Student: The target is a DUF4406 domain-containing protein from Corynebacterium, possibly just one domain of it: MTQIAMYLAGPMTGIPEYNYPTFHAAANKFRAAGYTVLSPAEDEYESQLTAPLPENAEHKYDHYLRLGIEKLLKADAVHMLQGWQSSAGATLEHDIAQKLRLAITYEEPPAS

The starting binder is a nanobody: EVQLVESGGGLVQAGGSLRLSCVASGITVEDSNLAWYRQPPGNERDWVATISGTIIVYADSVKGRFTVSRDNAKNTLYLQMNSLEPEDTATYYCWDNYNKIWGQGTLVTVSS

Co-folded model of the target and the binder:
């Protein structure tokens, strides 16, 4: 039985708690609706339990971006959280999702 | 030129059913990333459902009651709404994510 996998994309850097509460709330909502959820907000536990992250900011950003893209490639759909337009990572993931023809949903109504 | 024209809205009693249509021109619905949104009176537009390829995703509030389908020969997207509730009252809009185009909307009113 195949379950639809949804990736969550949104801003993290510069927001209190890396915006994790917003990601967790969305993940809970979609999981309750019967979707599998792939969330970049869950990478922090994996990083704490595995190999150390690169120490400089550019390597740290690249690491999380790679993990996000890996999850996105496994997804059938992407949910864009509020404020995603201001995030370079989320904007890139949105462009990839469009090119891969994934189903894309938006927390905020999209603008023309 | 891309155009989306919604129709099929009207007044229906709670528990009833209604089917909305979104006729597209300038695109092929089969190859598009399309969605239904709705705007309740005095509120922002809320996501209802998205279709891309064989993937259809639904908002939690409508899953199990609403069904999206396509008729490729008529280049038309459908929203079948069953078990309607007064809270489903809204103007329903079709959205083309690739071209960033909204339809003009069709009003659904669900009375008790």
């Amino acid at each position: 039985m195949t379950q639809i996998a949804m990736y969550l994309a949104g801003p993290m850097t510069g927001i209190p708690e890396y915006n994790y509460p917003t990601f967790h709330a969305a993940a809970n909502k979609f999981r309750a609706a019967g979707y599998t959820v792939l969330s970049p907000a869950e990478d922090e536990y994996e990083s704490q339990l595995t190999a150390p992250l690169p120490e400089n900011a550019e390597h740290k950003y690249d690491h999380y971006l790679r993990l996000g893209i890996e999850k996105l490639l496994k997804a059938d759909a992407v949910h864009m959280l509020q404020g995603w337009q201001s995030s370079a990572g989320a904007t890139l993931e949105h462009d990839i999702a469009q090119k891969l023809r994934l189903a894309i949903t938006y927390e905020e109504p999209p603008a023309s | 030129e891309v155009q989306l024209v919604e129709s099929g809205g009207g007044l229906v009693q709670a528990g009833g059913s209604l089917r909305l249509s979104c006729v597209a021109s300038g695109i092929t619905v089969e190859d598009s990333n399309l969605a239904w949104y709705r705007q309740p009176p005095g509120n922002e537009r809320d996501w209802v459902a998205t279709i891309s390829g064989t993937i259809i995703v639904y908002a939690d509030s409508v899953k199990g009651r609403f069904t999206v389908s396509r008729d490729n020969a008529k280049n038309t997207l459908y929203l079948q709404m069953n078990s309607l509730e007064p809270e489903d009252t809204a103007t329903y809009y079709c959205w083309d994510n690739y071209n960033k185009i909204w339809g003009q909307g069709t009003l659904v009113t669900v009375s008790s």

Where do they meet?

Tutor: All structures and binding effects here are computed predictions, with no experimental measurements behind them. Numbering runs sequentially along each chain, without an antibody scheme. The nanobody's CDR loops and framework cover the target's R101 to S112, a strand flanked by loops, along with nearby I4, M6, K29, F30, A33, Y35 and D76. Each candidate is compared with the parent, the best binder so far.

Student: What do S32D in CDR1 and V57D in CDR2 do?

Tutor: They are expected to hurt badly, and no reliable binding arrangement emerges. Binder S32 has no steady contact, but V57 rests against target I4, M6 and Y35. A charge in that hydrophobic patch is probably costly, though the mutations aren't separated.

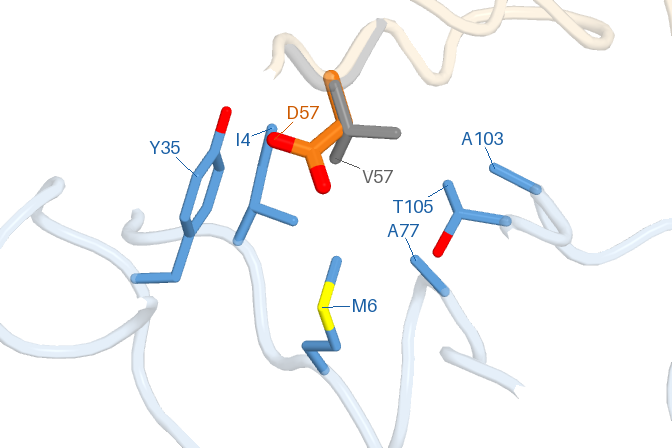
V57D overlaid on the parent's pose near target I4, M6 and Y35, with the old side chain gray, the new one orange and target residues blue. Each close-up shows one of several predicted models, with close polar atoms joined by dashes; the description keeps to bonds found in a majority of the models.

Student: And S52P with I55V, both in CDR2?

Tutor: The predicted effect is strongly negative, with the binder's placement uncertain. Binder S52 hydrogen-bonds to the backbone of target R101, and I55 touches target I4 and D76. Proline removes the hydroxyl and constrains the loop, while valine shortens the reach; either could matter.

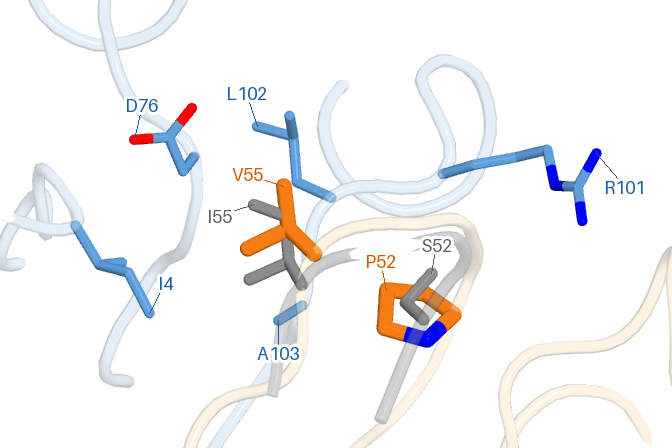
S52P and I55V near target I4, D76, R101 and A103.

Student: What about S32E and N33Y in CDR1?

Tutor: This pair is predicted to destabilize the complex severely. Binder E32 only grazes target R101. Y33 trades asparagine's hydrogen bond to the target L102 backbone for backbone bonds at I104 and T105, and lies against A103 and I104. Binder T50 loses A103. The ring may crowd its neighbors, but the contacts don't explain so large a drop.

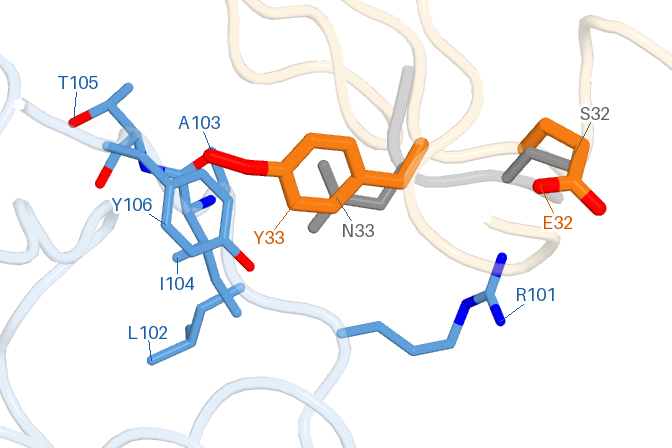
N33Y and S32E beside target R101 through Y106.

Student: How does Y58W in CDR2 fare?

Tutor: It is expected to hurt. Its backbone hydrogen bond to target Y35 survives, but binder W47 loses target F30 and binder K63 loses Y35. The larger ring may disturb these framework contacts.

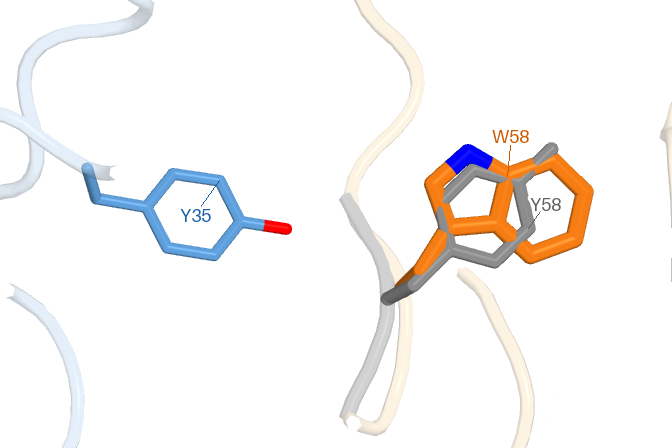
Y58W next to target Y35.

Student: And T50D, also in CDR2?

Tutor: A large negative effect is predicted, and the complex can't be modelled with confidence. Binder T50 sits against target A103. Aspartate there would probably shed water without finding a positive partner.

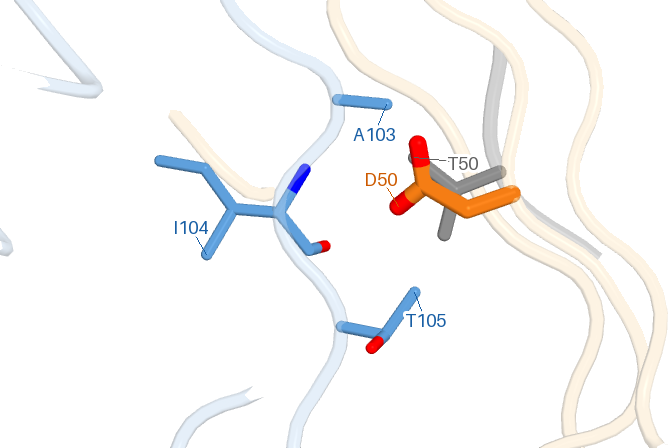
T50D facing target A103, I104 and T105.

Student: What happens with D31K in CDR1 and N97V in CDR3?

Tutor: Together they are predicted to destabilize the complex. Binder K31 keeps the backbone hydrogen bond to target R101 but brings like charges close. V97 touches target I104 and Y106, yet cannot make asparagine's hydrogen bond to Y106. Either change could be responsible.

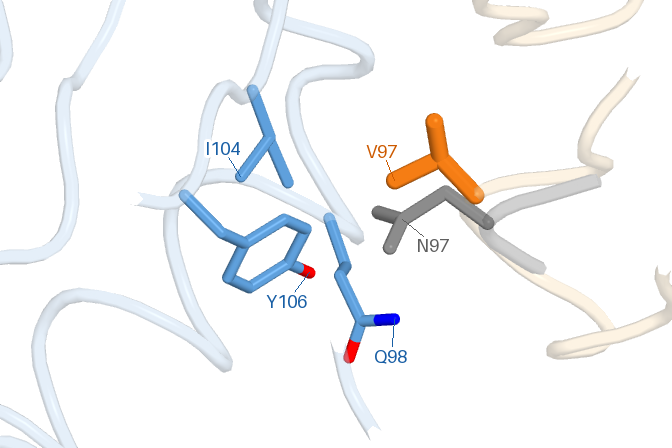
N97V near target Q98, I104 and Y106.

Student: What about D31G with K100R in CDR3?

Tutor: The predicted effect is neutral. Binder G31 still bonds to target R101, since that bond uses the binder's backbone. R100 keeps lysine's contact with target S112 and adds a hydrogen bond to the A111 backbone, with no net benefit to the pair.

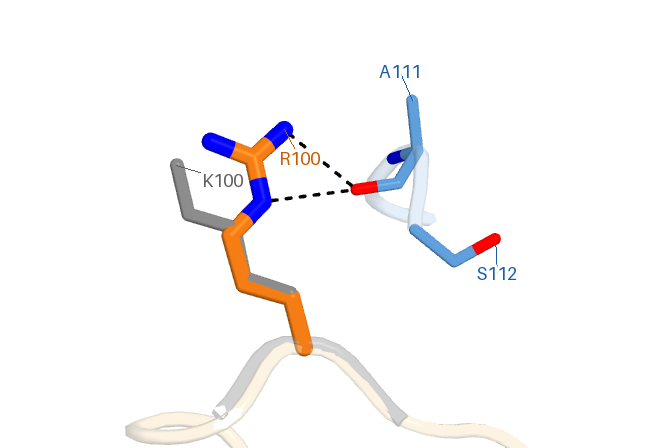
K100R beside target A111 and S112.

Student: And V57L alone?

Tutor: It is expected to hurt. Leucine keeps target I4, M6 and Y35 and also reaches A77, but binder S52 loses its hydrogen bond to target R101, and binder K63 loses Y35. The chemistry suits the patch, so the extra length may be nudging CDR2 out of place.

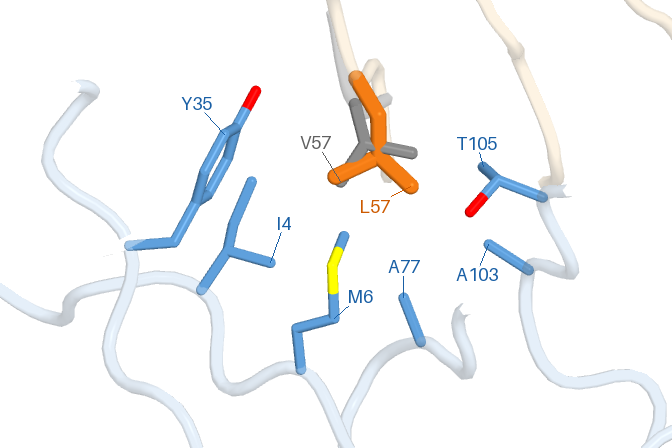
V57L among target I4, M6, Y35 and A77.

Student: What does T50F do together with N97V?

Tutor: The predicted effect is heavily negative, leaving no trustworthy pose. Phenylalanine may be too bulky where threonine meets target A103, and valine gives up the hydrogen bond to target Y106. The earlier candidate with N97V retains a pose, which casts suspicion on T50F without isolating it.

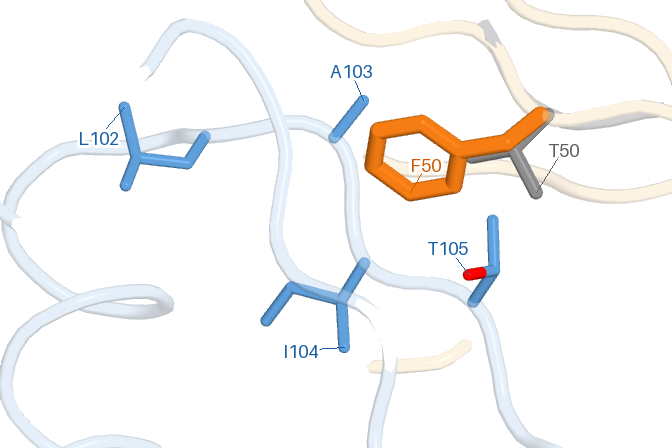
T50F overlaid on the parent's pose near target L102 through T105.

Student: How about I56K in CDR2 with N97W?

Tutor: They are predicted to destabilize the complex greatly. Binder position 56 only brushes the target either way. W97 lies against target Y106 and P110 without the hydrogen bond to Y106. Binder N33 also loses its bond to target L102, and binder R45 loses P109, so the bulky ring may shift the interface.

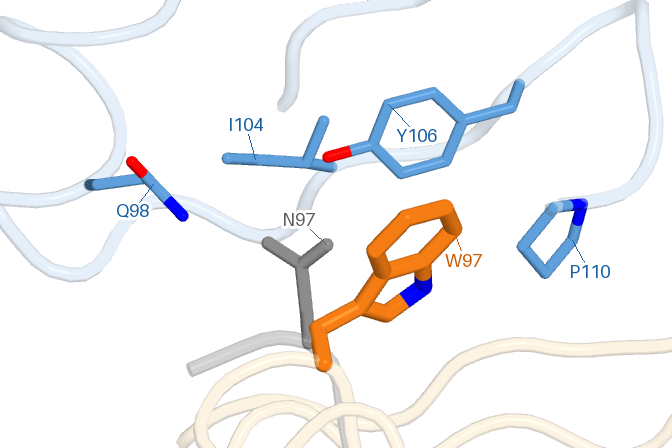
N97W near target I104, Y106 and P110.

Student: And N97Y by itself?

Tutor: It is expected to hurt. Tyrosine still touches target Y106, but the hydrogen bond disappears, and binder V57 loses target I4. This single mutation suggests that an aromatic contact doesn't replace asparagine's compact polar one.

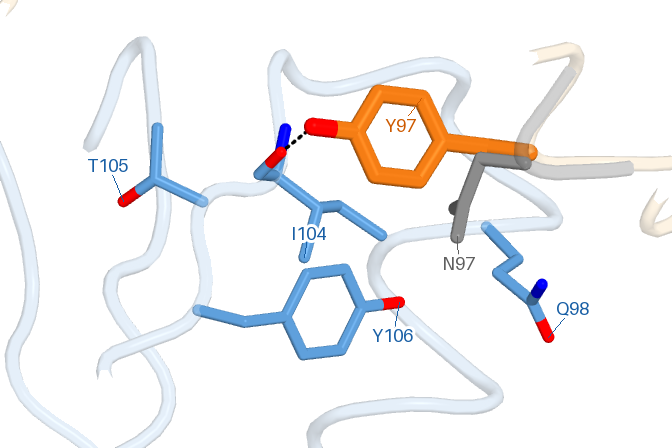
N97Y beside target I104, T105 and Y106.

Student: What about K100T?

Tutor: It is expected to make little difference. Lysine touches target S112, while the shorter threonine has no lasting contact. That contact at the tip of the target chain seems dispensable.

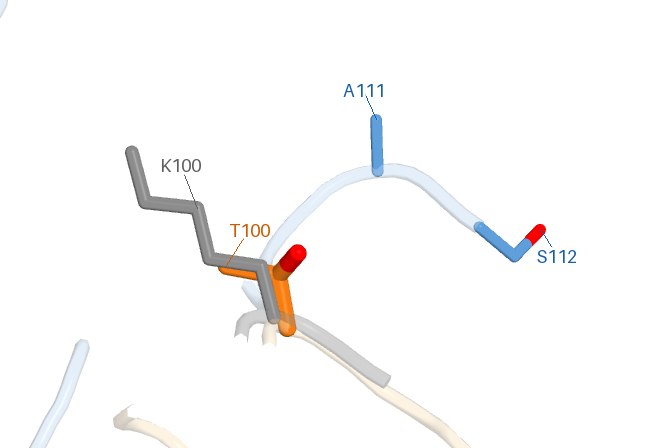
K100T near target A111 and S112.

Student: And N33F with W95T in CDR3?

Tutor: A severe destabilization is predicted, with no dependable arrangement of the chains. Phenylalanine's side chain cannot hydrogen-bond to the target L102 backbone as N33 does, and threonine lacks the broad ring that W95 lays against target P110 and S112. Both losses plausibly contribute.

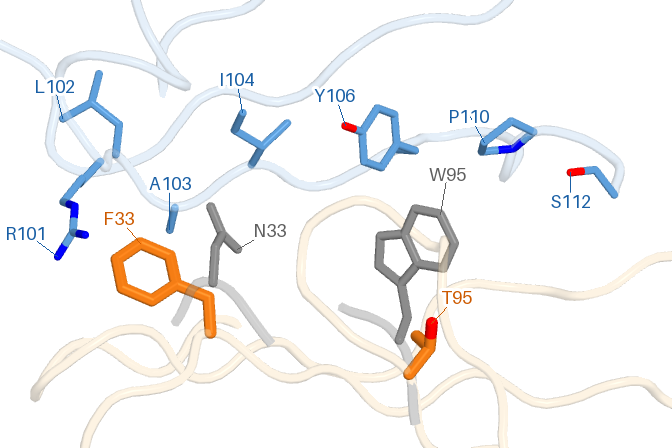
N33F and W95T with target L102, A103, P110 and S112.

Student: What do S52Q and Y98D in CDR3 do?

Tutor: They are expected to help, and this candidate becomes the parent. Binder Q52 keeps serine's hydrogen bond to the target R101 backbone and extends its contact from A103 to R101 and L102. Binder D98 forms a salt bridge with R101, where tyrosine merely leans on it. Both look suited to the site, and neither can take sole credit.

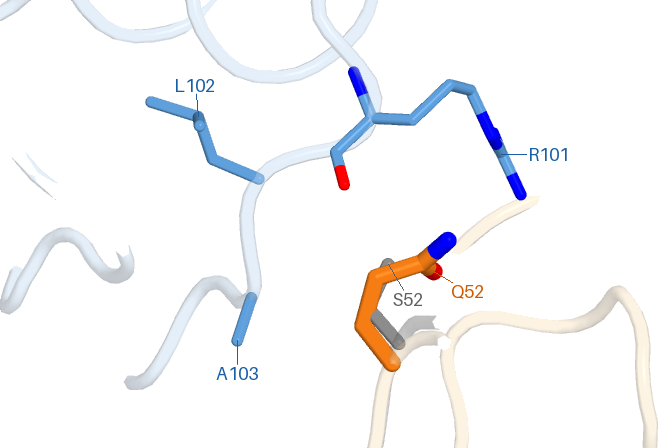
S52Q beside target R101, L102 and A103.

Student: How about W95L with N97R on that parent?

Tutor: The predicted effect is sharply negative, and the binding mode is unresolved. Leucine offers target P110 less surface than tryptophan, while arginine is much longer than the asparagine bonded to target Y106, and charged. Their separate costs are unknown.

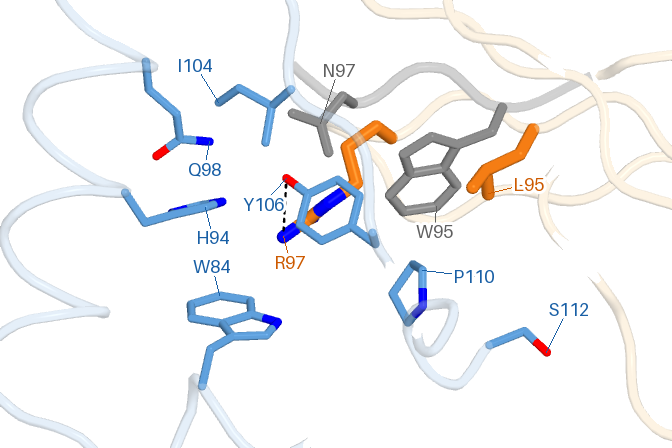
N97R and W95L near target I104, Y106, P110 and S112.

Student: And N33Q?

Tutor: It is predicted to stabilize the complex and is carried forward. Glutamine keeps the hydrogen bond to the target L102 backbone, adds one to the I104 backbone and touches A103. One more methylene apparently lets the amide span this stretch of backbone, outweighing binder Q52's lost bond to target R101.

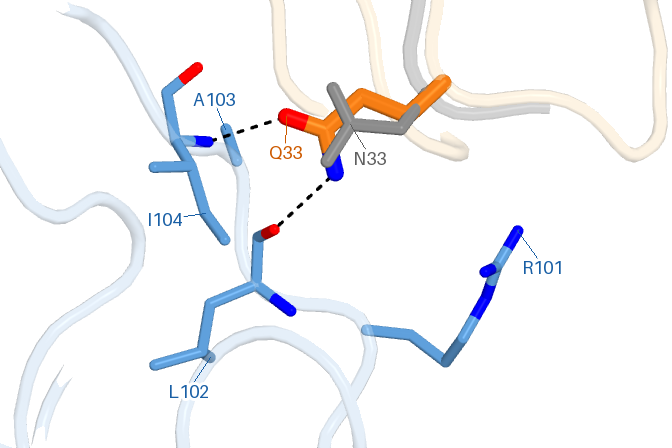
N33Q alongside target L102, A103 and I104.

Student: What about I56N?

Tutor: No real change is predicted, so the parent stays. Either side chain only skims target I4, which probably explains the indifference to polarity. Binder Q52 regains its bond to the target R101 backbone without evident gain.

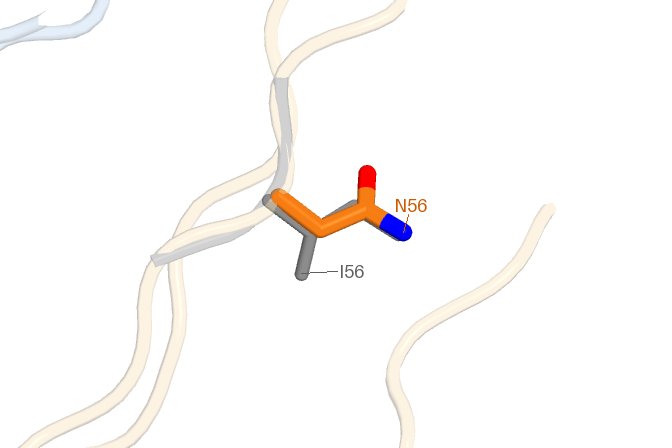
I56N, with no target residue close enough to be drawn.

Student: And Q52H?

Tutor: The predicted effect is negative. Histidine keeps glutamine's contacts with target R101, L102 and A103 and bonds to the R101 backbone, but binder D31 loses its own bond to R101. The stiffer ring may fit less comfortably next to CDR1.

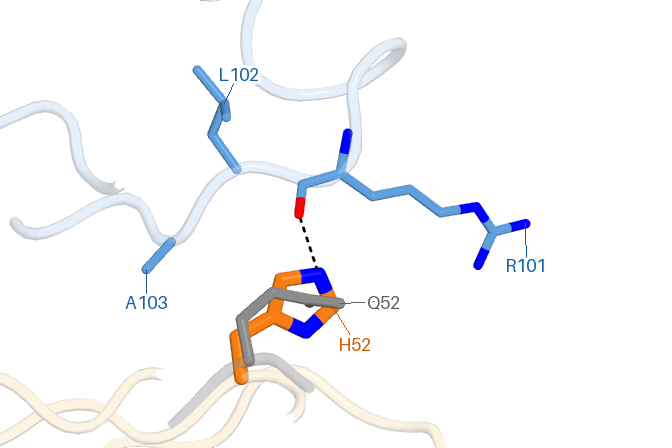
Q52H against target R101, L102 and A103.

Student: What happens with D31Y and T50V?

Tutor: The pair is expected to help and becomes the parent. Binder Y31 retains the backbone bond to target R101. Where T50 only grazes target A103 to T105 in the preceding parent, V50 settles against T105, as does binder V57. Some contacts lapse, including binder W102's hydrogen bond to target P110. Swapping a hydroxyl for a methyl may suit this snug spot, but D31Y could also contribute.

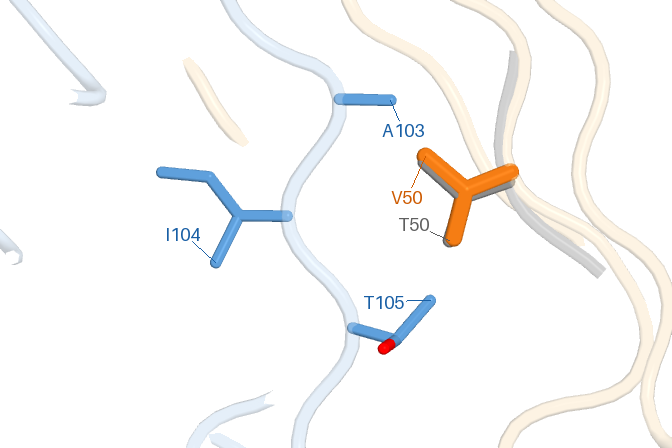
T50V facing target A103, I104 and T105.

Student: Which design comes out best overall?

Tutor: The one carrying D31Y, N33Q, T50V, S52Q and Y98D. Its interface is confidently modelled, and it is predicted to bind far better than the start: EVQLVESGGGLVQAGGSLRLSCVASGITVEYSQLAWYRQPPGNERDWVAVIQGTIIVYADSVKGRFTVSRDNAKNTLYLQMNSLEPEDTATYYCWDNDNKIWGQGTLVTVSS

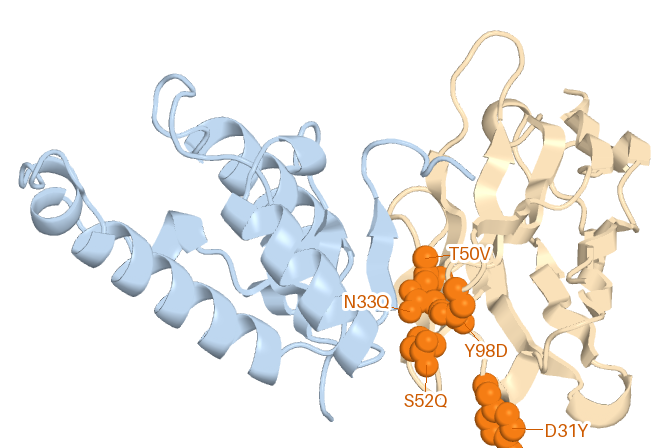
The final complex, with the target pale blue, the binder pale orange and side chains that differ from the start as orange spheres.

Student: So what does this target want from a binder?

Tutor: The predictions favor polar partners along target R101 to Y106: glutamine at binder 33 for the L102 and I104 backbone, glutamine at 52 together with aspartate at 98 for R101, and asparagine at 97 for Y106. They favor compact hydrophobic residues nearby, with valine at binder 50 against target T105 and at 57 against M6 and Y35.

The best design also keeps binder W95, Y37 and W102 around target P110, W47 against F30, Y58 and K63 by Y35, and D60 in a salt bridge with K29, though most of these are never varied. Binder 56 and 100 appear tolerant, and 31 bonds through its backbone with every side chain tried.

The predictions argue against aspartate or extra bulk at binder 50 and 57, rings at 33, 52 and 97, tryptophan at 58, and shrinking W95, although several of those warnings rest on paired mutations. An added contact appears worthwhile only when the surrounding interface still fits.